# Editing a nanobody against a bacterial methyltransferase

The target is a bacterial methylated-DNA--protein-cysteine methyltransferase.

Target sequence: MTSIYTQNYQSPLGEIVIASDGTAITGLWLVGQRHFDIELEGCITDKDLPIFDEVSHWLDIYFTGNNPGEIPAVRMNGTPFQLEVWHILQTIPYGKLITYREVAELIAKKRGITKMSARAVGNAVGRNPVSILVPCHRVVGSDGKMTGYACGIERKVKLLKLENAL

Starting nanobody, numbered sequentially along the chain: QVQLVESGGGVVQAGGSLRLSCAASGSTDSIVIYAWYRQAPGNVRRLVAAILPSLGFTNYEDSVRGRFTISRDNAENTVSLQMNSLKPEDTAIYYCNVKQTDPDTGVWRGSWGQGTQVTVSS

Here is the predicted structure of the unmutated complex.
């Protein structure tokens, strides 16, 4: 069993919990978000790790409204479909958006099928374990509607306004 | 591990063109994303363009959209950035980057080239 470490980060959107295996970020959650499902009692707190310093520095830049550049190392476990979706997210530049339909169309084309469910894409986007660093907030509805964000629509809008993407 | 070697940088007049190239060697079968970043003085490296070859999908920052084209040559294991209509604001060190998931550990991280200077004179 690999030890899991956590550290809290205070943000303008509220408290963030960051999780790491010691070398890579395994989770990032805004307190109160959906799918914030970590067993904190089994985790080691108050450990100074280089990866926590790296992500805190990244977040400091991000929350000043600046593009921090490349994210720290992350480890995400998921189904092959979830990982495919999360890799697409990592191509979305700071301040840019993509639609759930666009993601679904890309995957459908690769698989040689006529249609992929935008709802299935939405479910995979919502299960992203590393909020903000893996930019699920940059995925929006086709008609510009703000839908489907684990941290709530209000927080999603705040993140997008911070990036000047709206 | 992956080794990346950039080439094609140099000095060019505003309105001109350059083509950057990046040769990848080593553990290249697990690469998921090829990208170009750039770094202007006093700034962090920022994403310019990315290609996800398994989907044939490309993405660009707004300031280069319509002027730059990222492409990949699978046979030579290279990624290129065609830069047209260059502006003085494009002056930066350009870095090749690849992203891959380690199949044994699951860690997602990038590997970097040493960079190539692009200078656009007015």
């Amino acid at each position: 069993m690999t030890s899991i470490y956590t550290q809290n980060y205070q943000s303008p959107l509220g408290e963030i919990v960051i999780a790491s295996d010691g070398t890579a970020i395994t989770g990032l959650w805004l307190v109160g978000q959906r799918h914030f499902d970590i067993e904190l009692e089994g985790c080691i707190t108050d450990k100074d790790l280089p990866i926590f310093d790296e992500v805190s520095h990244w977040l400091d830049i991000y929350f000043t409204g600046n593009n921090p550049g490349e994210i720290p190392a992350v480890r995400m476990n998921g189904t092959p479909f979830q990982l495919e979706v999360w890799h697409i997210l990592q191509t979305i530049p700071y301040g840019k958006l993509i639609t759930y339909r666009e993601v679904a169309e890309l995957i459908a084309k690769k698989r040689g099928i006529t249609k992929m469910s935008a709802r299935a894409v939405g479910n995979a986007v919502g299960r992203n374990p590393v909020s903000i660093l893996v930019p699920c907030h940059r995925v929006v509805g086709s008609d510009g509607k703000m839908t489907g964000y684990a941290c709530g629509i209000e927080r999603k809008v705040k993140l997008l306004k911070l990036e000047n993407a709206l | 591990q992956v080794q990346l070697v950039e080439s094609g940088g140099g000095v060019v007049q505003a309105g001109g063109s350059l083509r950057l190239s990046c040769a990848a060697s080593g553990s290249t079968d697990s690469i998921v994303i090829y990208a170009w970043y750039r770094q202007a003085p006093g700034n962090v490296r920022r994403l310019v363009a990315a290609i996800l070859p398994s989907l044939g999908f490309t993405n660009y920052e707004d300031s280069v959209r319509g002027r730059f084209t990222i492409s990949r040559d699978n046979a030579e294991n290279t990624v290129s950035l065609q830069m047209n209509s260059l502006k003085p604001e494009d002056t930066a060190i350009y870095y090749c980057n690849v992203k891959q998931t380690d199949p044994d550990t699951g860690v997602w991280r990038g590997s970097w080239g040493q960079g190539t200077q692009v200078t656009v004179s007015s």

All structures and outcomes here come from computation, and none has been measured in an experiment.

## Variant 1

Changing G to D at position 56, in the binder's CDR2, likely makes it a tighter binder than the starting design. Neither glycine nor aspartate keeps a steady contact with the target, so the contacts do not explain the gain. Aspartate allows fewer backbone shapes than glycine and may steady the loop. This variant becomes the baseline, the design on which the next edits are made.

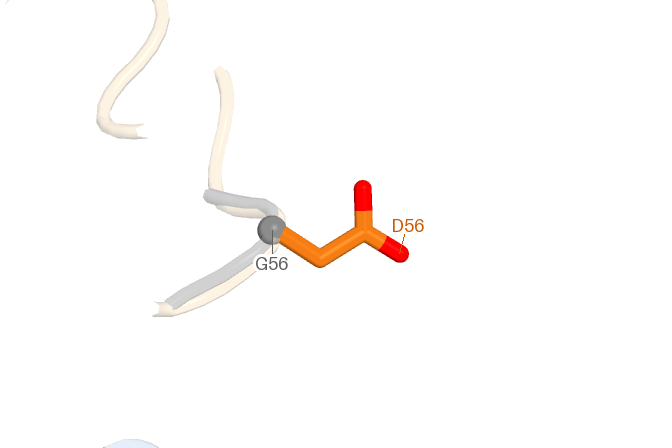
G to D at position 56, with the old side chain in gray and the new in orange; target residues, blue in the close-ups, are too distant to be drawn here. Here and below, any dashes link polar atoms that lie close in one sampled model; the text counts only contacts that most of the models share.

## Variant 2

Scoring V to Y at position 32, K to I at position 99 and T to E at position 101 suggests much poorer binding. The variant cannot be placed on the target with confidence.

In the baseline, binder V32 rests against target H87, binder K99 forms a salt bridge with target E70, and binder T101 has no regular partner. Isoleucine cannot keep that salt bridge, and tyrosine may be too large for the space valine fills, but the effects cannot be separated. The baseline is unchanged.

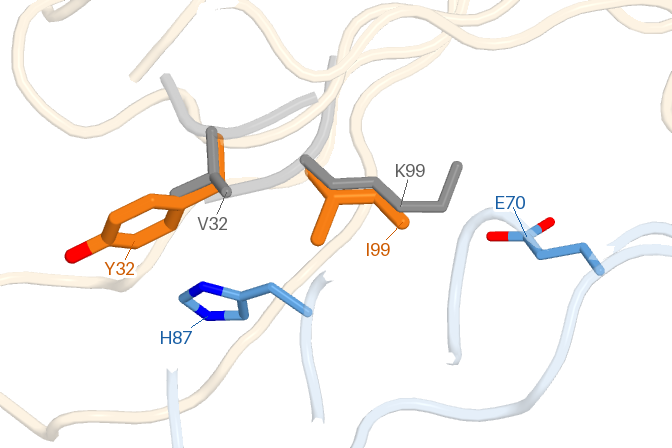
V to Y at position 32 and K to I at position 99, with target E70 and H87.

## Variant 3

With V to E at position 32, L to N at position 52 and W to I at position 108 introduced, predicted affinity falls sharply, and no reliable model of the complex emerges.

Before the edits, binder V32 and L52 lie against target H87 and I88, respectively. Binder W108 pairs its backbone with that of target V74, packs against V74, H87 and Q90, and hydrogen bonds to Q90. The variant puts polar groups where nonpolar side chains cover a target helix and also removes a broad aromatic ring. Any of these changes could contribute, and none is kept.

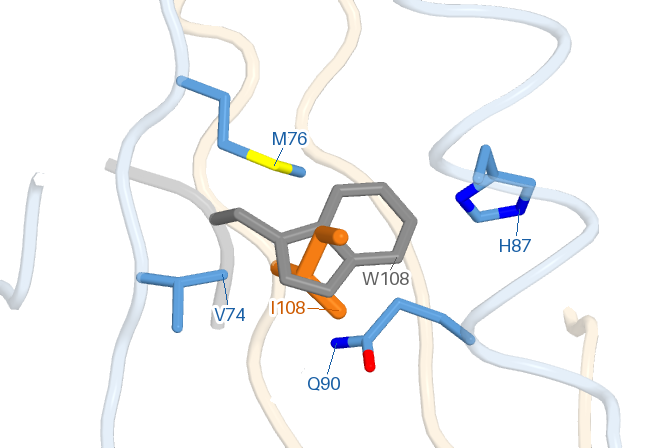
W to I at position 108, with target V74, M76, H87 and Q90.

## Variant 4

Together, V to I at position 32 and F to L at position 57 likely make the binder tighter than the baseline.

Binder I32 keeps valine's contact with target H87. At position 57, phenylalanine touches target I98 and L106, whereas leucine keeps L106 and exchanges I98 for I88 and T91. The more flexible leucine may fit better against these helical residues. Elsewhere, binder S54 gains a backbone hydrogen bond to target K110, and binder D62 loses its packing with target K96. The gain belongs to the pair of edits, and both enter the baseline.

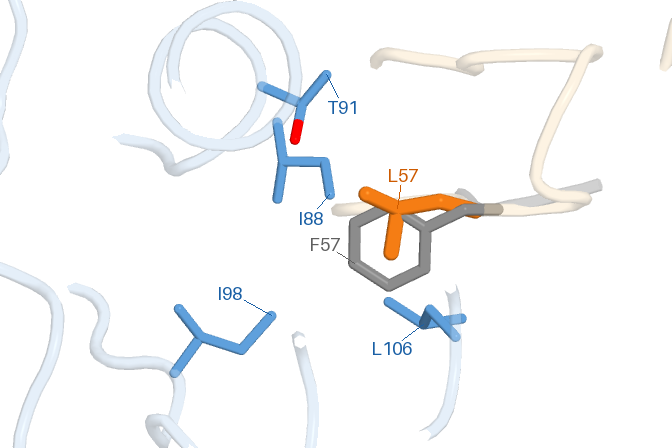
F to L at position 57, with target I88, T91, I98 and L106.

## Variant 5

Scoring I to T at position 32, L to D at position 52 and G to N at position 106 suggests far poorer binding, with no dependable binding mode.

In the baseline, binder I32 meets target H87, binder L52 sits against target H87, I88 and T91, and binder G106 only grazes target R75. Aspartate at position 52 would probably have to shed water on a largely nonpolar patch, which is costly for a charged group. That makes it a plausible cause, though not an isolated one. The edits are dropped.

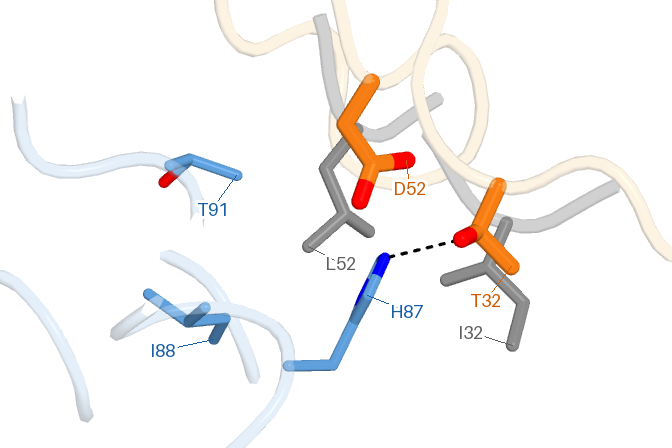
L to D at position 52 and I to T at position 32, with target H87, I88 and T91.

## Variant 6

With L to F at position 57 and T to K at position 101 introduced, computed affinity falls.

The restored phenylalanine returns to target I98 and L106, giving up I88 and T91, and binder L52 also loses touch with target T91. Binder K101 just reaches target M76 and L83, where threonine has no steady contact. The result fits a preference for leucine at position 57, although the lysine could play a part. The baseline stands.

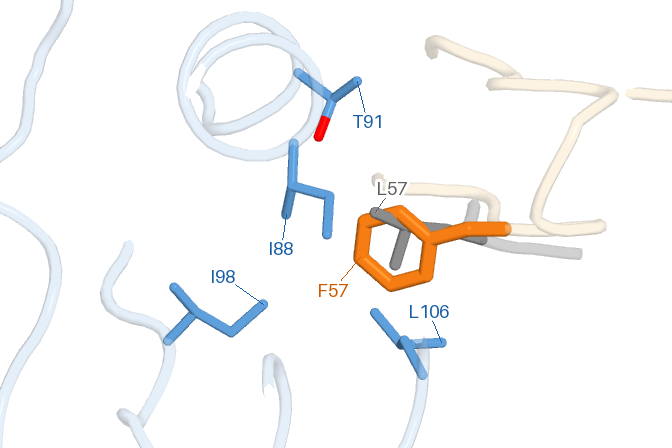
L to F at position 57, with target I88, T91, I98 and L106.

## Variant 7

On its own, W to I at position 108 likely leaves the binder neither tighter nor looser.

Isoleucine keeps the backbone hydrogen bond and packing with target V74, loses target H87 and Q90, and picks up M76. Nearby, binder G106 gains a backbone pairing with target M76, and binder V107 reaches target R75. Binder N97 replaces Y37 as a hydrogen bond partner of target E70, while binder L52 loses target T91.

Gains and losses appear to cancel. The tryptophan ring thus seems dispensable, which points to the edits at positions 32 and 52 as the likelier trouble in variant 3. The baseline retains W108.

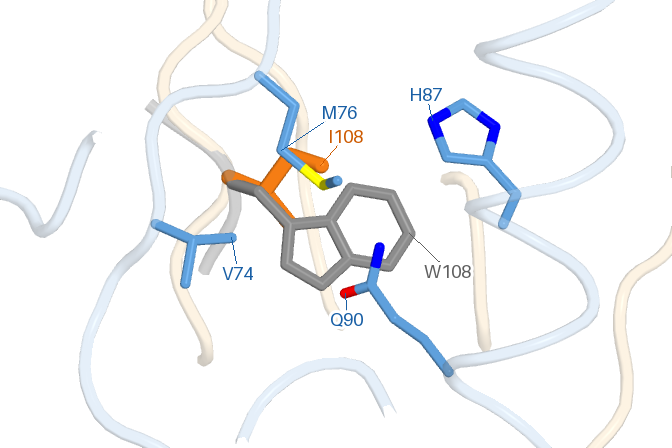
W to I at position 108, with target V74, M76, H87 and Q90.

## Variant 8

Scoring L to F at position 57 with V to I at position 107 suggests poorer binding.

Phenylalanine again trades target I88 and T91 for I98. Binder I107 keeps valine's contact with target A24 and adds R75. Phenylalanine has now accompanied a predicted loss with two different partner edits, strengthening the inference that leucine suits this site better. Neither edit is carried forward.

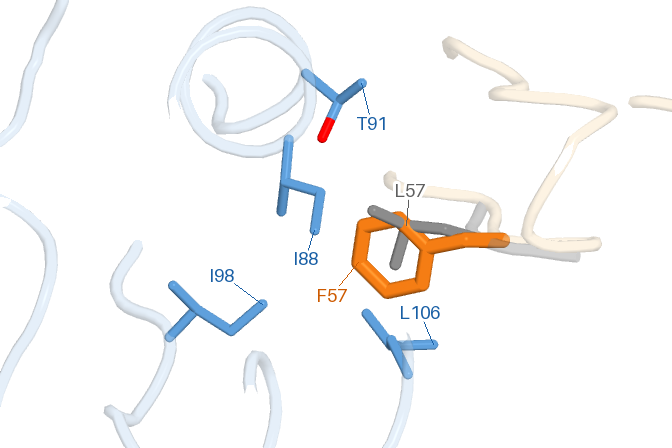
L to F at position 57, with target I88, T91, I98 and L106.

## Variant 9

With only V to I at position 107 introduced, predicted affinity holds steady.

Both side chains lie against target A24, and binder D62 regains its packing with target K96 without evident benefit. Because the extra carbon is harmless alone, phenylalanine at position 57 is the probable source of the loss in variant 8. The baseline stays as it is.

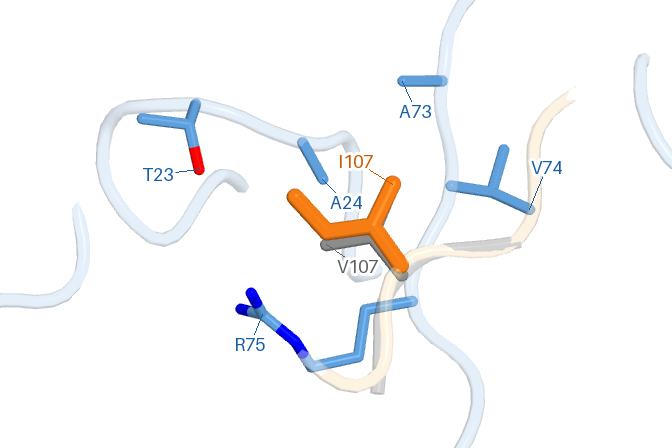
V to I at position 107, with target T23, A24, A73, V74 and R75.

## Variant 10

Combining L to R at position 57 with T to E at position 105 likely makes a much looser binder, for which no trustworthy complex is obtained.

In the baseline, binder L57 nestles among target I88, T91 and L106, and binder T105 makes a backbone hydrogen bond to target R75. A long, charged arginine seems poorly matched to leucine's mostly nonpolar site. Glutamate might attract target R75, but it could also change the shape of CDR3. Either edit may be responsible, and both are discarded.

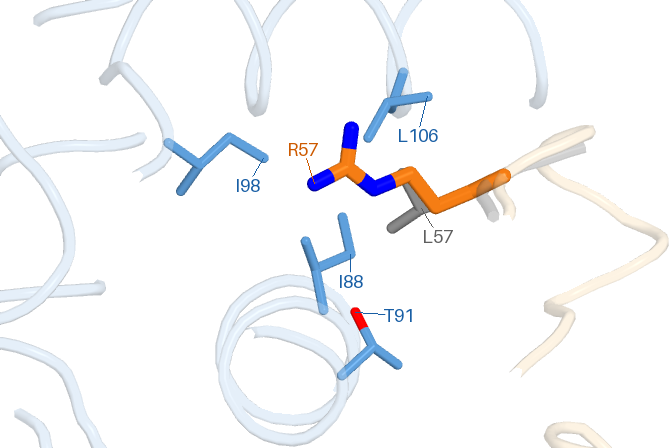
L to R at position 57, with target I88, T91, I98 and L106.

## Variant 11

Scoring I to W at position 33, L to E at position 52 and N to S at position 59 suggests much poorer binding, and the binder's placement becomes uncertain.

All three original residues converge on target T91. Binder I33 also touches target Q90, and binder L52 covers target H87 and I88. Binder N59 hydrogen bonds to the backbone and side chain of target T91 and lies against P93. Added bulk, a buried charge and a shortened polar side chain could each upset this cluster. The baseline is retained.

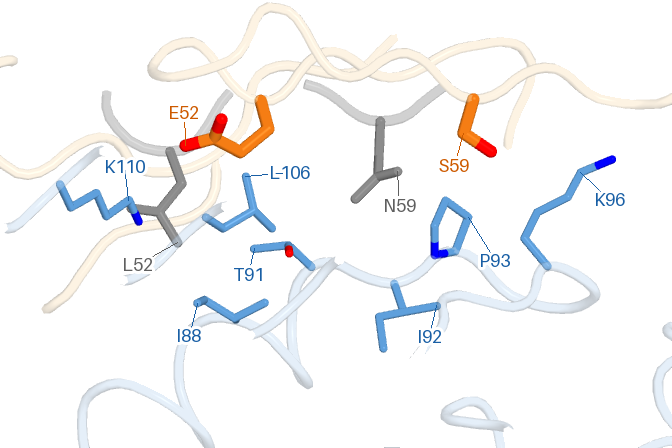
N to S at position 59 and L to E at position 52, with target residues including I88, T91 and P93.

## Variant 12

With N to Y at position 59, T to D at position 105 and V to I at position 107 introduced, modelled affinity drops steeply, and no convincing bound arrangement is found.

Tyrosine is unlikely to reproduce the hydrogen bonds from binder N59 to target T91, and aspartate may disturb the loop where binder T105 bonds to target R75. The edit at position 107, beside target A24, is neutral alone, so suspicion falls on the other two. Nothing is carried forward.

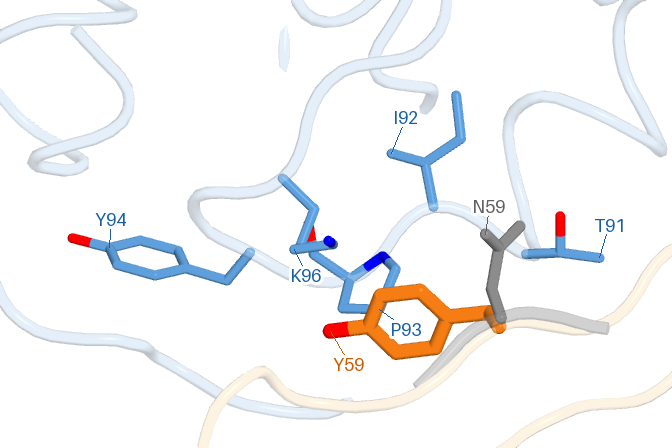
N to Y at position 59, with the variant laid onto the baseline's pose beside target T91, I92, P93, Y94 and K96.

## Variant 13

Together, T to K at position 101, V to I at position 107 and W to I at position 108 likely make the binder tighter.

Binder I107 spreads across target T23, A24 and R75, where valine meets only A24. Binder I108 keeps the backbone pairing and packing with target V74 while releasing H87 and Q90. Binder K101 brushes target L83 and H87, whereas threonine has no steady partner. Target E70 gains hydrogen bonds from binder N97 and W112 and loses that from Y37, and binder L52 slips off target T91.

Each isoleucine edit is neutral alone, and the lysine has not been tested alone, so no single edit earns the credit. One possibility is that removing the tryptophan ring lets its neighbors in CDR3 settle more favorably. All three edits enter the baseline.

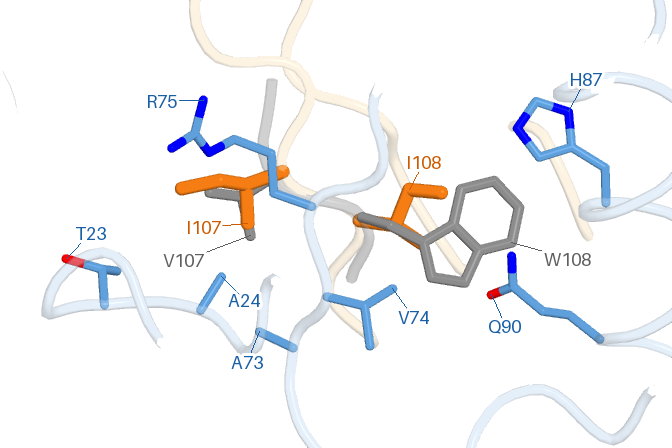
W to I at position 108 and V to I at position 107, with target T23, A24, A73, V74, R75, H87 and Q90.

## Variant 14

Scoring G to R at position 106 suggests unchanged binding.

Glycine makes only glancing contact with target V74 and R75. Arginine extends that to M76 and N77 without engaging any of them firmly. The position appears to have room for a large side chain but little to offer this one. The baseline keeps glycine.

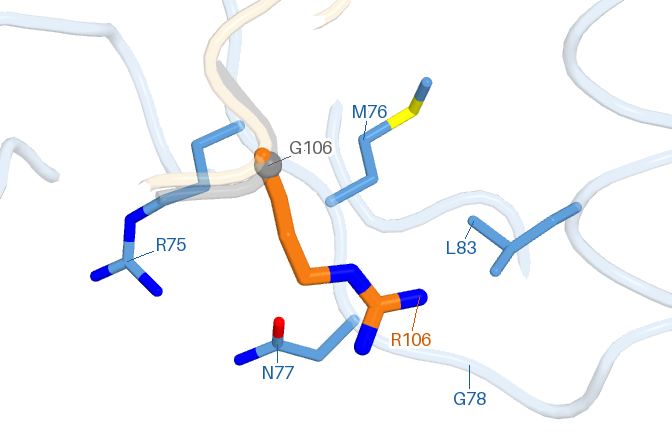
G to R at position 106, with target R75, M76, N77, G78 and L83.

## Variant 15

With T to K at position 105 introduced, predicted affinity falls a long way.

Both residues merely skim target R75, but farther along the loop binder I107 loses target T23 and binder I108 loses its packing against target V74. Repulsion between the lysine and target R75 is conceivable. However, arginine is tolerated next door, and the variants with acidic residues at position 105 also fare badly, albeit alongside other edits. A reading that fits all these cases is that the small, branched threonine supports the loop's shape. The edit is not kept.

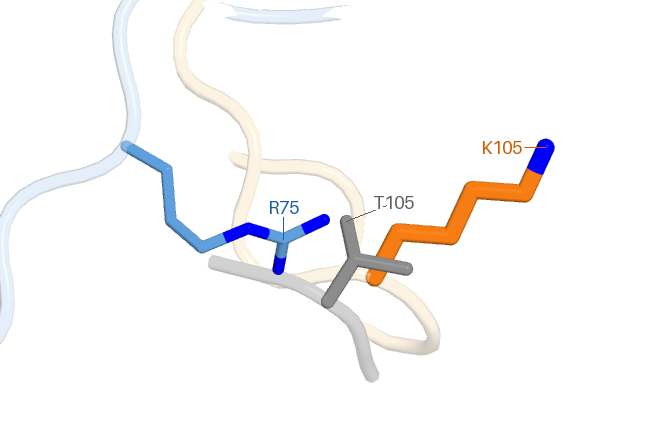
T to K at position 105, with target R75.

## Variant 16

Changing I to V at position 107 likely makes the binder neither tighter nor looser than the baseline.

Valine gives up target T23 but holds A24 and R75, so the T23 contact seems to add little. This suggests that the gain in variant 13 rests more on binder K101, alone or together with I108, although the lysine's faint contacts do not show how. The baseline keeps I107.

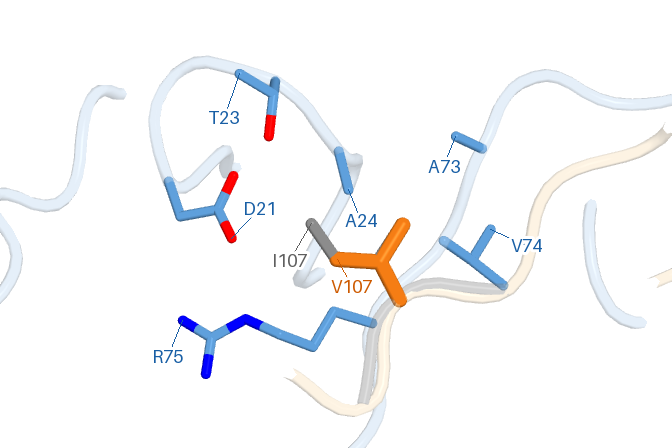
I to V at position 107, with target D21, T23, A24, A73, V74 and R75.

## The resulting design

The best design is variant 13, which is predicted to bind far better than the starting nanobody and has a confidently modelled interface. It carries V to I at position 32, G to D at position 56, F to L at position 57, T to K at position 101, V to I at position 107 and W to I at position 108.

Final sequence: QVQLVESGGGVVQAGGSLRLSCAASGSTDSIIIYAWYRQAPGNVRRLVAAILPSLDLTNYEDSVRGRFTISRDNAENTVSLQMNSLKPEDTAIYYCNVKQKDPDTGIIRGSWGQGTQVTVSS

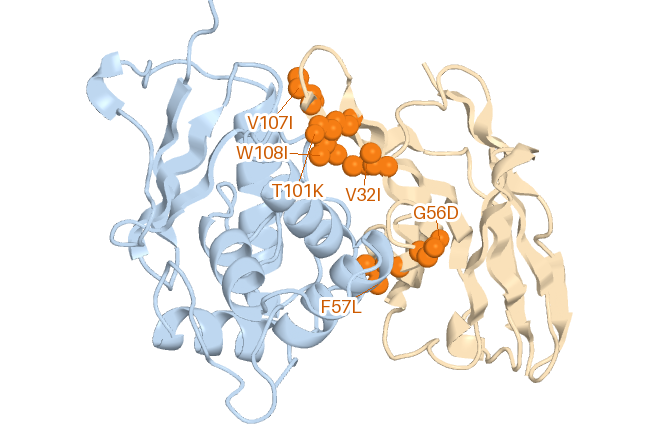
The whole final complex, with the target in pale blue, the binder in pale orange and the side chains that differ from the start as orange spheres.

## What this target wants from a binder

The predictions favor aliphatic side chains over the target's helical patch of H87, I88, Q90, T91 and L106. Binder I32, I33, L52, L55 and L57 provide them, and the best supported preference is leucine over phenylalanine at position 57. Aspartate is favored over glycine at position 56, despite making no steady contact.

Polar contacts flank this patch in the best model. Binder N59 hydrogen bonds to target T91, while target E70 receives a salt bridge from binder K99 and hydrogen bonds from N97 and W112. Elsewhere in CDR3, the predictions favor threonine at position 105, accept valine or isoleucine at 107, and accept glycine or arginine at 106. Position 108 pairs its backbone with target V74 as either tryptophan or isoleucine, and the best design combines isoleucine there with lysine at 101.

The clearest single edit to avoid is lysine at position 105. The predictions also disfavor variants that put polar or charged residues at positions 32, 52 or 57, tryptophan at 33 or acids at 105, or that replace binder N59 or K99. Those edits appear only in combinations, so their individual costs remain uncertain.